User: An arginine at the end of a helix sits in the middle of this site on a Pseudomonadota antitoxin, and the binder is an antibody Fv.

Target: MTKKKLLEDIKKNPARIYRAPADVLRDRRFGDAERLEILKSWRGGGDAPGLDALIAEVEQRFAANGHAAE

Starting design: VH: QVQLVQSGAEVKKPGASVKVSCRASGYTFTGYFISWVRQAPGQGLEWMGWIFPALGITDYSQKLQGRVTMTTDTSTNTVYMELRTLQSDDTAVYYCARTLYYGDEDEDPDRDWVWGQGTTVTVSS VL: DVVMTQSPLSLPVTLGQPASISCRSSQSLDPTYGFFDLNWFQQGPGQSPRRLIYKVSNRDSGVPDRFSGSGSGTDFTLKISRVEAEDVGVYYCMQEKQSLFTFGGGTKVEIK

This is the structural model for those sequences.
């Protein structure tokens, strides 16, 4: 299974794979871009505790590393 | 140089609490998880839980849930582990260790595990 | 909960001879949808633990190539091709499953 196909499968239901949103940050198979996709898909399917704060943290790090829309 | 420096040895009576500090330096403190691991005399390693200092998010082992609290002070780059209602079988060396959060999977994973020197906690009546 | 069982508990070895340490997980490490990591740690006498192996078979920086890891599913092995005096200590496997860590009971390697 390709990394892209795995990512799309996870995004369909992230809670099946992760116990909590913070676990996404520990998944070494993905970088911050993929982690943001997963977290945002999680938010779109229903809220979880701390999800908005976690997305903001990852977005801030992603922007600091030169990936922000400028 | 990445370092984790822990507070000194503690002697406690049963029923008391202990709070061990772990001060980090040499890296972006809020960018990594910190785990706590303990080791009773002559015994193996036991994972206690982790904290993500950027947000104060924690997860604890089921065995210790309800007795352990991990906190952080980002102004001093310090993590604290408090263990309450101590019993004699809580006598151990307590380690903090920086563990994985960050980076692409393709980045150098050798940054994941840096251990503190350990803190001996003795619980005796 | 995952239980990690190591064998043997004690492993006396002659200098220069190979050593083999087994680690068994109570649950399969299936990479398809879950994320799992199998690590090996070394702890010398009076020292903090040190990671040797991550992702089953990858050596950490500075780990001699006499150390190798292998395995899949529930069964994992750490091998030392030629034991040296500095290899004395306790070796732990550790499984990470969805951010929960579980250590094995340890294997004490000593020179006989």
């Amino acid at each position: 299974m390709t990394k892209k196909k795995l990512l799309e499968d996870i995004k369909k239901n992230p809670a099946r794979i992760y116990r909590a949103p913070a676990d996404v940050l520990r998944d070494r198979r993905f970088g911050d871009a993929e982690r943001l996709e997963i977290l945002k898909s999680w938010r779109g399917g229903g809220d979880a505790p701390g999800l908005d704060a976690l997305i903001a943290e990852v977005e801030q790090r992603f922007a600091a590393n030169g990936h922000a829309a400028e | 140089q990445v370092q984790l420096v822990q507070s000194g040895a503690e002697v406690k009576k049963p029923g008391a609490s202990v709070k061990v500090s772990c001060r980090a330096s040499g890296y972006t403190f809020t960018g990594y998880f910190i785990s706590w691991v303990r080791q009773a005399p002559g015994q193996g390693l036991e994972w206690m839980g982790w904290i993500f200092p950027a947000l104060g998010i924690t997860d604890y082992s089921q065995k210790l849930q309800g007795r352990v609290t991990m906190t952080t002070d980002t102004s001093t780059n310090t993590v604290y582990m408090e263990l309450r209602t101590l019993q004699s079988d809580d006598t151990a060396v307590y380690y903090c260790a920086r563990t994985l959060y960050y980076g692409d999977e393709d980045e150098d994973p050798d940054r994941d595990w840096v251990w503190g020197q350990g803190t001996t906690v003795t619980v005796s009546s | 909960d995952v239980v990690m069982t190591q064998s043997p508990l004690s492993l006396p070895v002659t200098l220069g001879q190979p050593a083999s340490i087994s680690c068994r997980s109570s649950q399969s490490l299936d990479p398809t949808y879950g994320f799992f990591d199998l690590n090996w740690f070394q702890q010398g006498p009076g020292q903090s633990p040190r990671r040797l192996i991550y992702k089953v078979s990858n050596r950490d920086s500075g780990v001699p190539d006499r150390f190798s890891g292998s395995g899949s599913g529930t069964d994992f092995t750490l091998k030392i091709s030629r034991v040296e005096a500095e290899d004395v200590g306790v070796y732990y496997c550790m499984q990470e499953k969805q951010s929960l860590f579980t250590f094995g009971g340890g294997t004490k390697v000593e020179i006989k």

How do they meet?

Reply: All structures and outcomes here come from a structural model and, however plausible, have not been checked by experiment. H: and L: mark the heavy and light chains, target residues have no prefix, and numbering is sequential along each chain.

That arginine, Arg26, lies against H:Phe33, L:Phe35 and L:Phe101 and forms a salt bridge with L:Glu96. Arg19, Arg28 and Arg29 add positive charge nearby, while CDR-H2 covers Ala22, Leu25 and Leu54. Each variant is compared with the incumbent, the best design so far.

User: What do H:Leu55→Lys, L:Thr32→Ser and L:Asp37→Asn do?

Reply: They are predicted to destabilize the complex. H:Leu55 rests on Ala53 and Leu54, a greasy patch that may suit lysine poorly, and L:Asp37→Asn removes a negative charge near Arg28. The variant has no reliable placement, so its contacts are unknown.

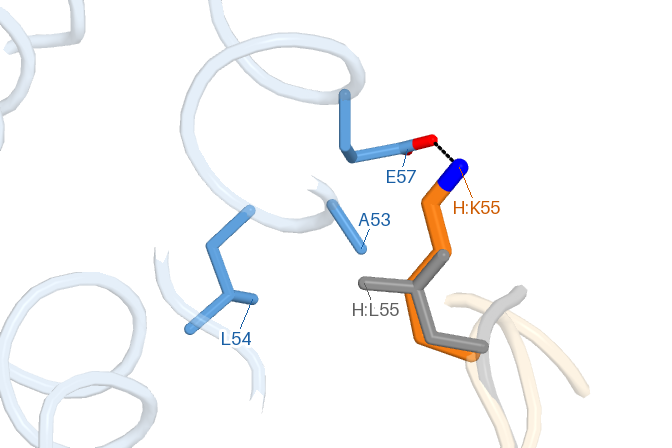
H:Leu55→Lys beside Ala53, Leu54 and Glu57, with the old side chain gray, the new one orange and target residues blue. Each close-up shows one of several predicted models, with close polar atoms joined by dashes; the text counts only contacts that most of the models share.

User: How about H:Phe52→Tyr, H:Tyr101→Arg and H:Pro109→Glu?

Reply: The set is predicted to be neutral, so the incumbent stays. H:Tyr52 keeps the ring's packing and adds a hydrogen bond to Glu57, but H:Arg101 leaves Leu25 and sits near the like charges of Arg35 and Arg61. These effects may cancel. Position H:109 has no lasting contact either way.

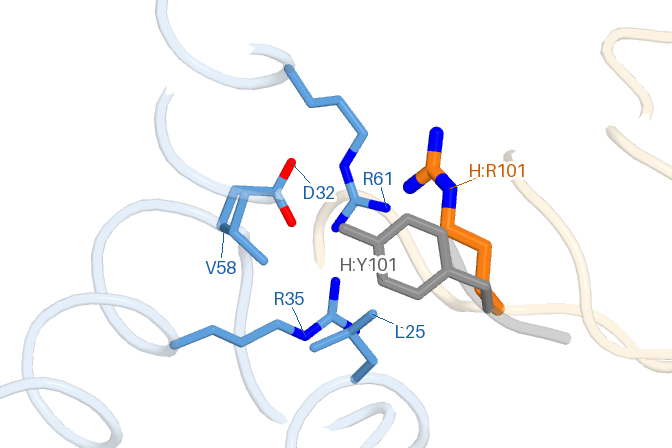
H:Tyr101→Arg with Leu25, Arg35 and Arg61.

User: And H:Asp104→Glu with L:Leu100→Met?

Reply: No real change in affinity is expected, and neither is kept. H:Glu104 escapes the like charge of Glu34, H:Glu105 gains a salt bridge with Lys3, and methionine covers Arg19 much as leucine does. The improved charge pairing brings no evident advantage.

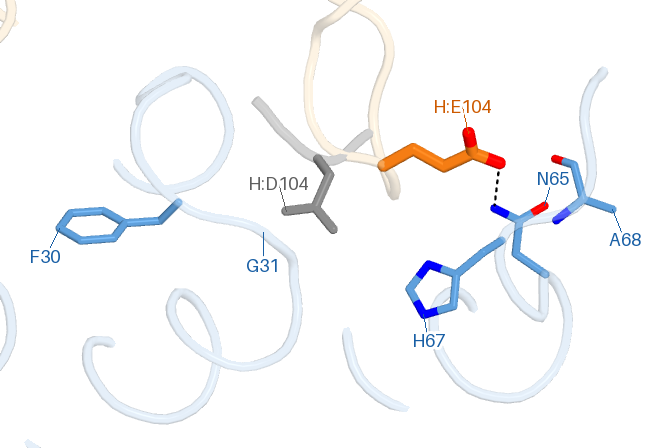
H:Asp104→Glu with Phe30, Gly31 and His67.

User: What follows from H:Leu55→Val and L:Ser99→Lys?

Reply: Binding is predicted to weaken. The model cannot place this variant with confidence, but valine may fall short of Leu54. L:Ser99 hydrogen-bonds to Asp23, and although lysine could pair with that acid, it would also approach Arg19 and Arg26.

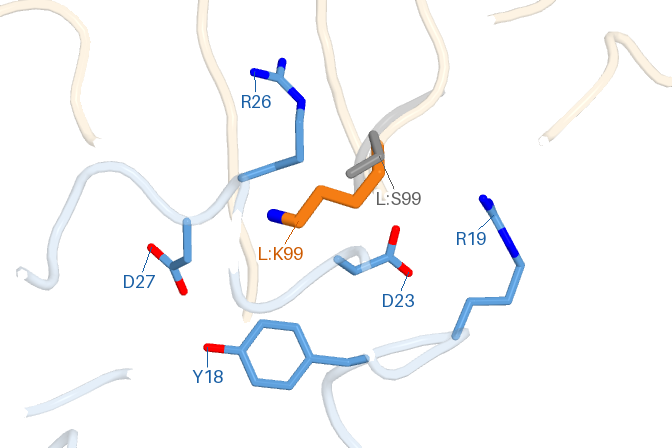
L:Ser99→Lys with Arg19, Asp23 and Arg26.

User: Suppose we take H:Phe33→Val, L:Glu96→Ser and L:Ser99→Asp.

Reply: That is expected to hurt badly. It removes a ring covering Leu25 and Arg26, removes Arg26's salt-bridge partner, and puts an acid beside Asp23. Any of these could contribute, and no dependable pose emerges.

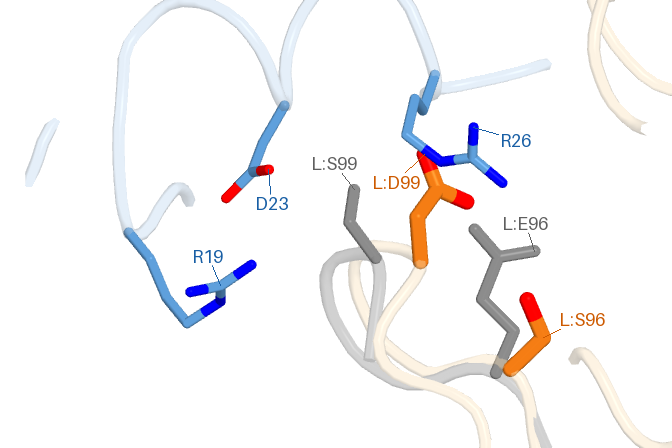
L:Ser99→Asp and L:Glu96→Ser, laid onto the earlier design's pose, with Arg19, Asp23 and Arg26.

User: What about H:Gly31→Lys and L:Tyr33→Leu?

Reply: The pair is expected to enhance affinity and joins the incumbent. The contacts do not explain why. L:Tyr33 packs against Met1, Asp9 and Ile17, whereas leucine only brushes Ile17, and L:Phe101 loosens from Arg26. H:Lys31, like the glycine, just grazes Arg61.

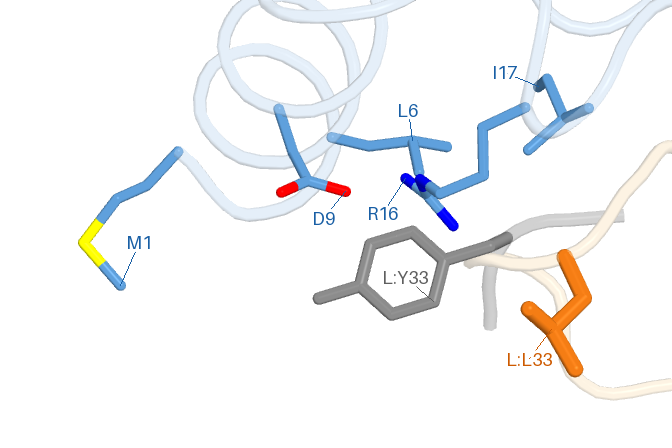
L:Tyr33→Leu with Met1, Asp9 and Ile17.

User: How do H:Ile57→Pro, L:Ser99→Trp and L:Phe101→Leu fare?

Reply: They are predicted to be deleterious. The original residues lightly touch Ala22, Asp23 and Arg26, respectively. With the new pose uncertain, I can only suggest that tryptophan crowds a space suited to serine, or that proline distorts CDR-H2.

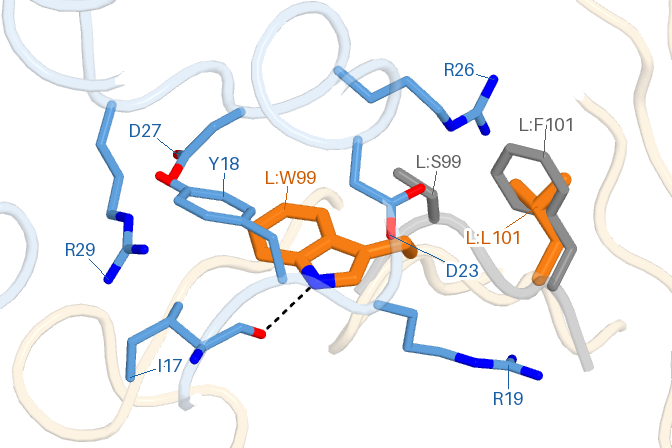
L:Ser99→Trp and L:Phe101→Leu with Arg19, Asp23 and Arg26.

User: And H:Glu107→Asp with L:Asp37→Trp?

Reply: These are expected to reduce affinity. H:Glu107 has no consistent partner, but L:Asp37 forms a salt bridge with Arg28 in the incumbent. Trading that charge for a bulky ring is the likelier cause, though the variant's placement is unresolved.

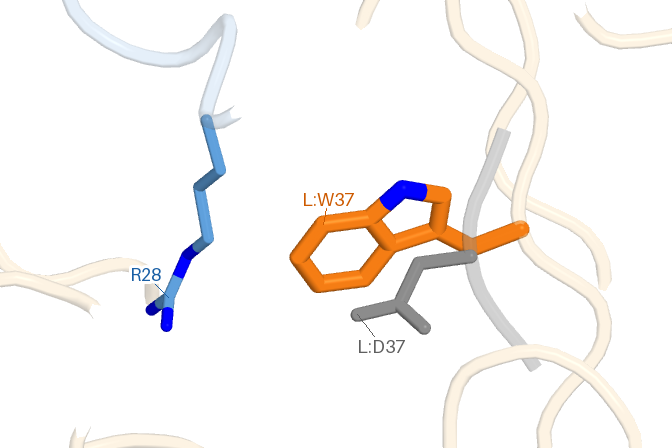
L:Asp37→Trp beside Arg28.

User: What happens with H:Tyr101→Asp and H:Gly103→Ala?

Reply: They are predicted to stabilize the complex, and both carry forward. Aspartate gives up the tyrosine's packing on Leu25 and Arg61 for a light touch on Arg26. H:Ala103 skims Arg35, and H:Ala54 gains packing on Glu57. An acid plausibly suits these arginine-rich surroundings, although it forms no salt bridge in this variant.

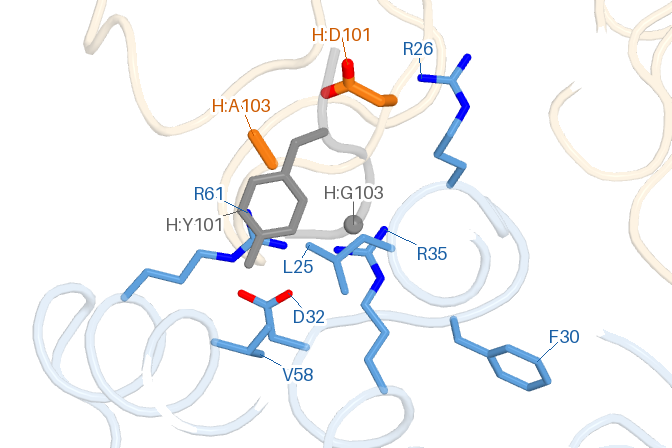
H:Tyr101→Asp and H:Gly103→Ala with Leu25, Arg26, Arg35 and Arg61.

User: Consider H:Leu55→Phe, L:Leu33→Tyr and L:Phe35→Thr.

Reply: Binding is predicted to weaken sharply. L:Phe35 lies across Asp27, Arg28 and Arg29, a stretch threonine is probably too small to cover. The other mutations put rings near Leu54 and Ile17, and without a trustworthy pose the effects cannot be separated.

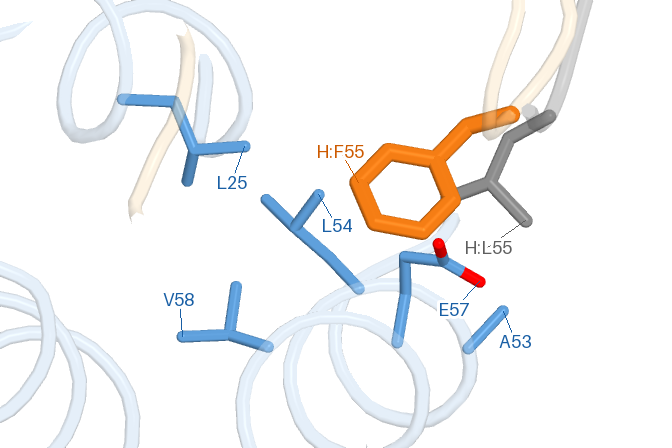
H:Leu55→Phe, laid onto the earlier design's pose, with Ala53, Leu54 and Glu57.

User: What of H:Trp50→Gln, H:Asp59→Leu and L:Gln98→Thr?

Reply: They are expected to reduce affinity greatly. H:Asp59 forms a salt bridge with Arg19, while L:Gln98 hydrogen-bonds to Ile17's backbone and, through its own backbone, to Arg19. H:Trp50 grazes Ala22 and Asp23. The variant finds no clear position, perhaps because Arg19 is disturbed from both sides.

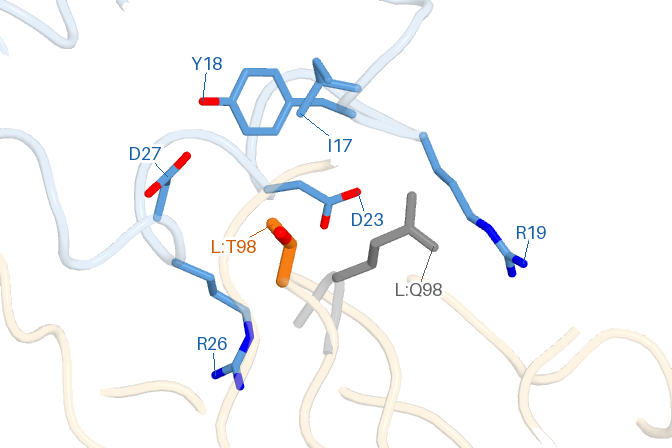
L:Gln98→Thr with Ile17, Tyr18 and Arg19.

User: And two tyrosines, H:Leu55→Tyr and L:Phe35→Tyr?

Reply: The pair is predicted to be strongly deleterious. Both positions offer nonpolar packing, on Ala53 and Leu54 and on the Asp27–Arg29 loop. Extra bulk or an unpaired hydroxyl might spoil either fit, but the modelled pose is too uncertain to tell.

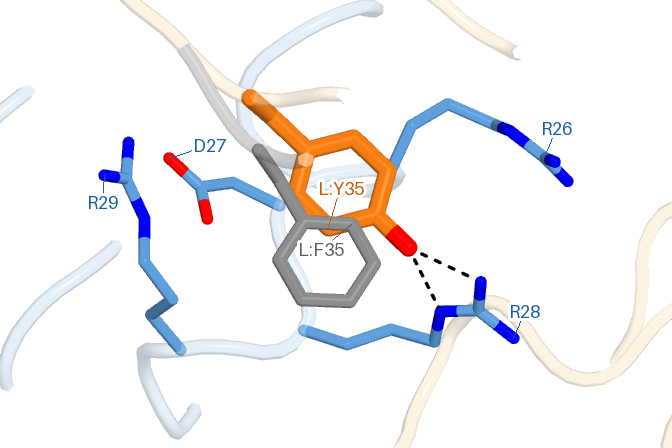
L:Phe35→Tyr with Asp27, Arg28 and Arg29.

User: What do H:Tyr102→Glu, H:Ala103→Pro and L:Gly34→Ser give?

Reply: They are predicted to strengthen binding, making a new incumbent. H:Glu102 loses the tyrosine's hydrogen bond to Arg28 but brings negative charge near Arg28 and Arg35. H:Pro103 settles on Phe30 and Gly31 and may stiffen CDR-H3. L:Ser34 remains a light contact, while neighboring L:Leu33 now packs on Ile17 and makes a backbone hydrogen bond to Arg29. Credit belongs to the set.

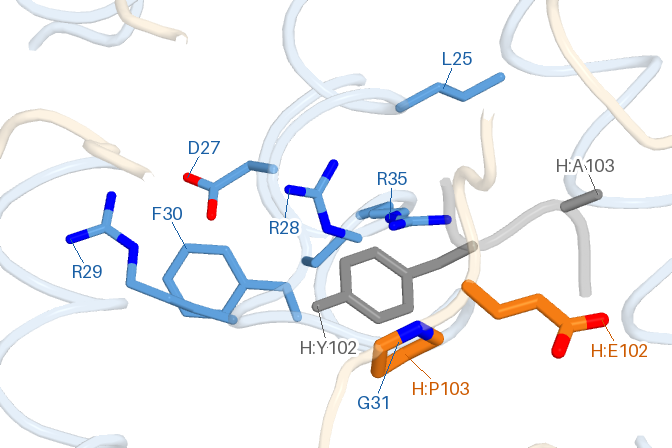
H:Tyr102→Glu and H:Ala103→Pro with Arg28, Phe30, Gly31 and Arg35.

User: How about L:Leu33→Ile and L:Leu100→Ala?

Reply: Those are expected to hurt considerably. Isoleucine only skims Arg16 and Ile17 and loses the bond to Arg29, perhaps because it branches closer to the backbone. Alanine no longer reaches Arg19. Contacts with Ala22 and Arg28 slip too, as does the H:Thr99 hydrogen bond to Arg26, although H:Trp50 gains packing there.

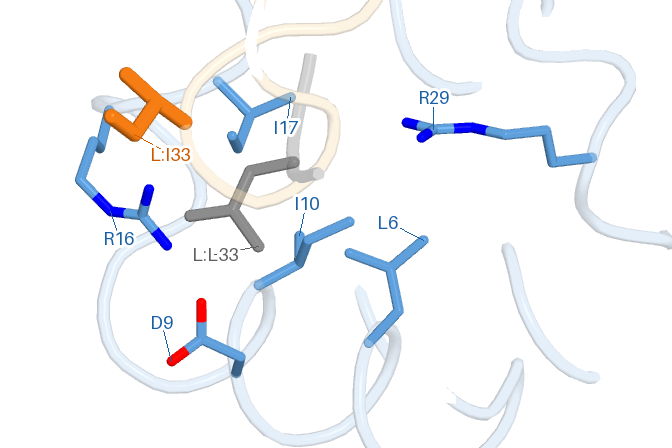
L:Leu33→Ile with Arg16, Ile17 and Arg29.

User: And H:Leu100→Gly with L:Phe35→Leu?

Reply: The complex is predicted to be greatly destabilized. Position H:100 loses its backbone hydrogen bond to Arg26, possibly because glycine loosens the loop. L:Leu35 keeps Asp27 but releases Arg28 and Arg29, and packing on Phe30 and Ile17 also disappears.

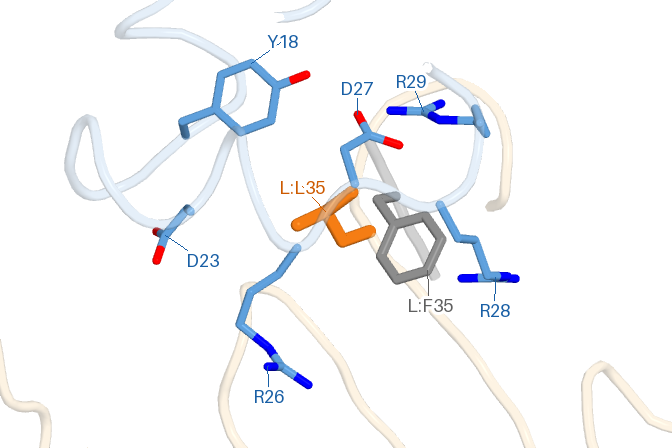
L:Phe35→Leu with Asp27, Arg28 and Arg29.

User: What if L:Phe35→Leu comes with H:Pro103→Tyr and L:Thr32→Asp?

Reply: A large drop in affinity is again expected. H:Tyr103 still covers Phe30 and Gly31, and L:Asp32 keeps threonine's faint contacts. L:Leu35 packs on Tyr18 and Asp27 but again misses both arginines, which suggests that the flat ring matters.

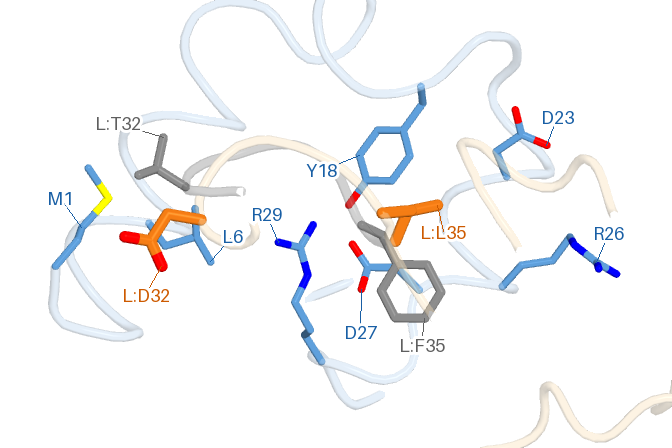
L:Phe35→Leu and L:Thr32→Asp with Tyr18, Asp27 and Arg29.

User: What about H:Leu100→Arg, H:Glu102→Tyr and L:Gln98→Gly?

Reply: They are predicted to weaken binding severely. The backbone hydrogen bond at H:100 shifts from Arg26 to Arg28, and tyrosine makes only glancing contacts. CDR-H3 also becomes more positive, probably a poor match here. L:Gly98 loses the bonds to Ile17 and Arg19, and L:Leu33 lets go of Ile17 and Arg29.

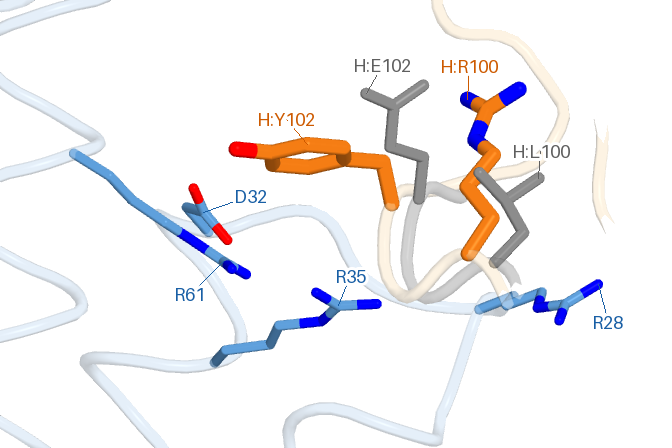
H:Leu100→Arg and H:Glu102→Tyr with Arg28, Arg35 and Arg61.

User: And H:Phe52→Tyr, H:Thr99→Gln and H:Glu107→Ser?

Reply: This set is expected to help and is adopted. H:Tyr52 leaves Leu54 but keeps Leu25 and Glu57 and hydrogen-bonds to Arg61. H:Gln99 preserves threonine's hydrogen bond to Arg26, whose salt bridge passes from L:Glu96 to H:Asp101. Position H:107 has no steady partner before or after. The same tyrosine appeared in a neutral variant, so it cannot be credited alone.

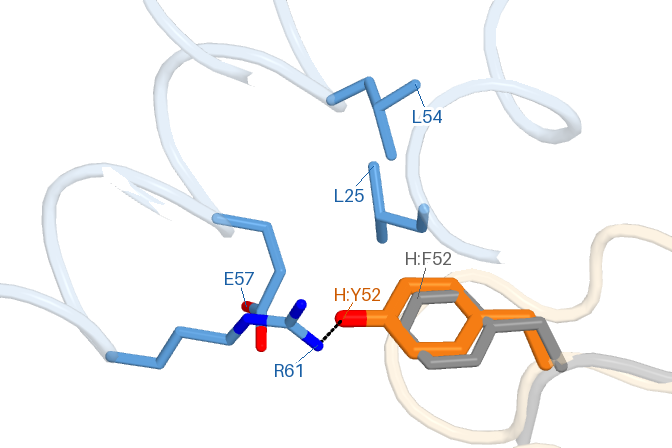
H:Phe52→Tyr with Leu25, Leu54, Glu57 and Arg61.

User: Which design comes out best overall?

Reply: That latest incumbent, which has a confidently modelled interface and is predicted to bind far more strongly than the start.

Final design: VH: QVQLVQSGAEVKKPGASVKVSCRASGYTFTKYFISWVRQAPGQGLEWMGWIYPALGITDYSQKLQGRVTMTTDTSTNTVYMELRTLQSDDTAVYYCARQLDEPDEDSDPDRDWVWGQGTTVTVSS VL: DVVMTQSPLSLPVTLGQPASISCRSSQSLDPTLSFFDLNWFQQGPGQSPRRLIYKVSNRDSGVPDRFSGSGSGTDFTLKISRVEAEDVGVYYCMQEKQSLFTFGGGTKVEIK

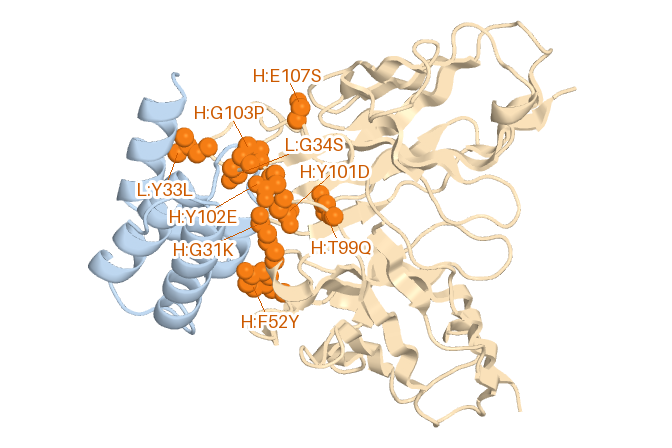
The final complex, with the target pale blue, the binder pale orange and side chains that differ from the start as orange spheres.

User: What does this target want from a binder?

Reply: The predictions favor acids and aromatic rings around its arginines. H:Asp101 pairs with Arg26 and Arg28, L:Asp37 and L:Glu96 with Arg28, and H:Asp59 with Arg19. H:Phe33 and L:Phe101 pack on Arg26, H:Gln99 hydrogen-bonds to it, and L:Phe35 spans Asp27 to Arg29.

Around that core, they favor leucines at H:55 against Leu54, L:33 against Ile17 and L:100 against Arg19, where methionine also seems tolerated. A ring at H:52 covers Leu25, H:Pro103 rests on Gly31, L:Gln98 reaches Ile17's backbone, and a small serine at L:99 meets Asp23.

They disfavor replacing L:Phe35, H:Leu55, H:Leu100 or L:Gln98, putting bulk or charge at L:99, and stripping acids from beside the arginines. Since every variant combines mutations, these preferences are inferences, best supported where several substitutions agree.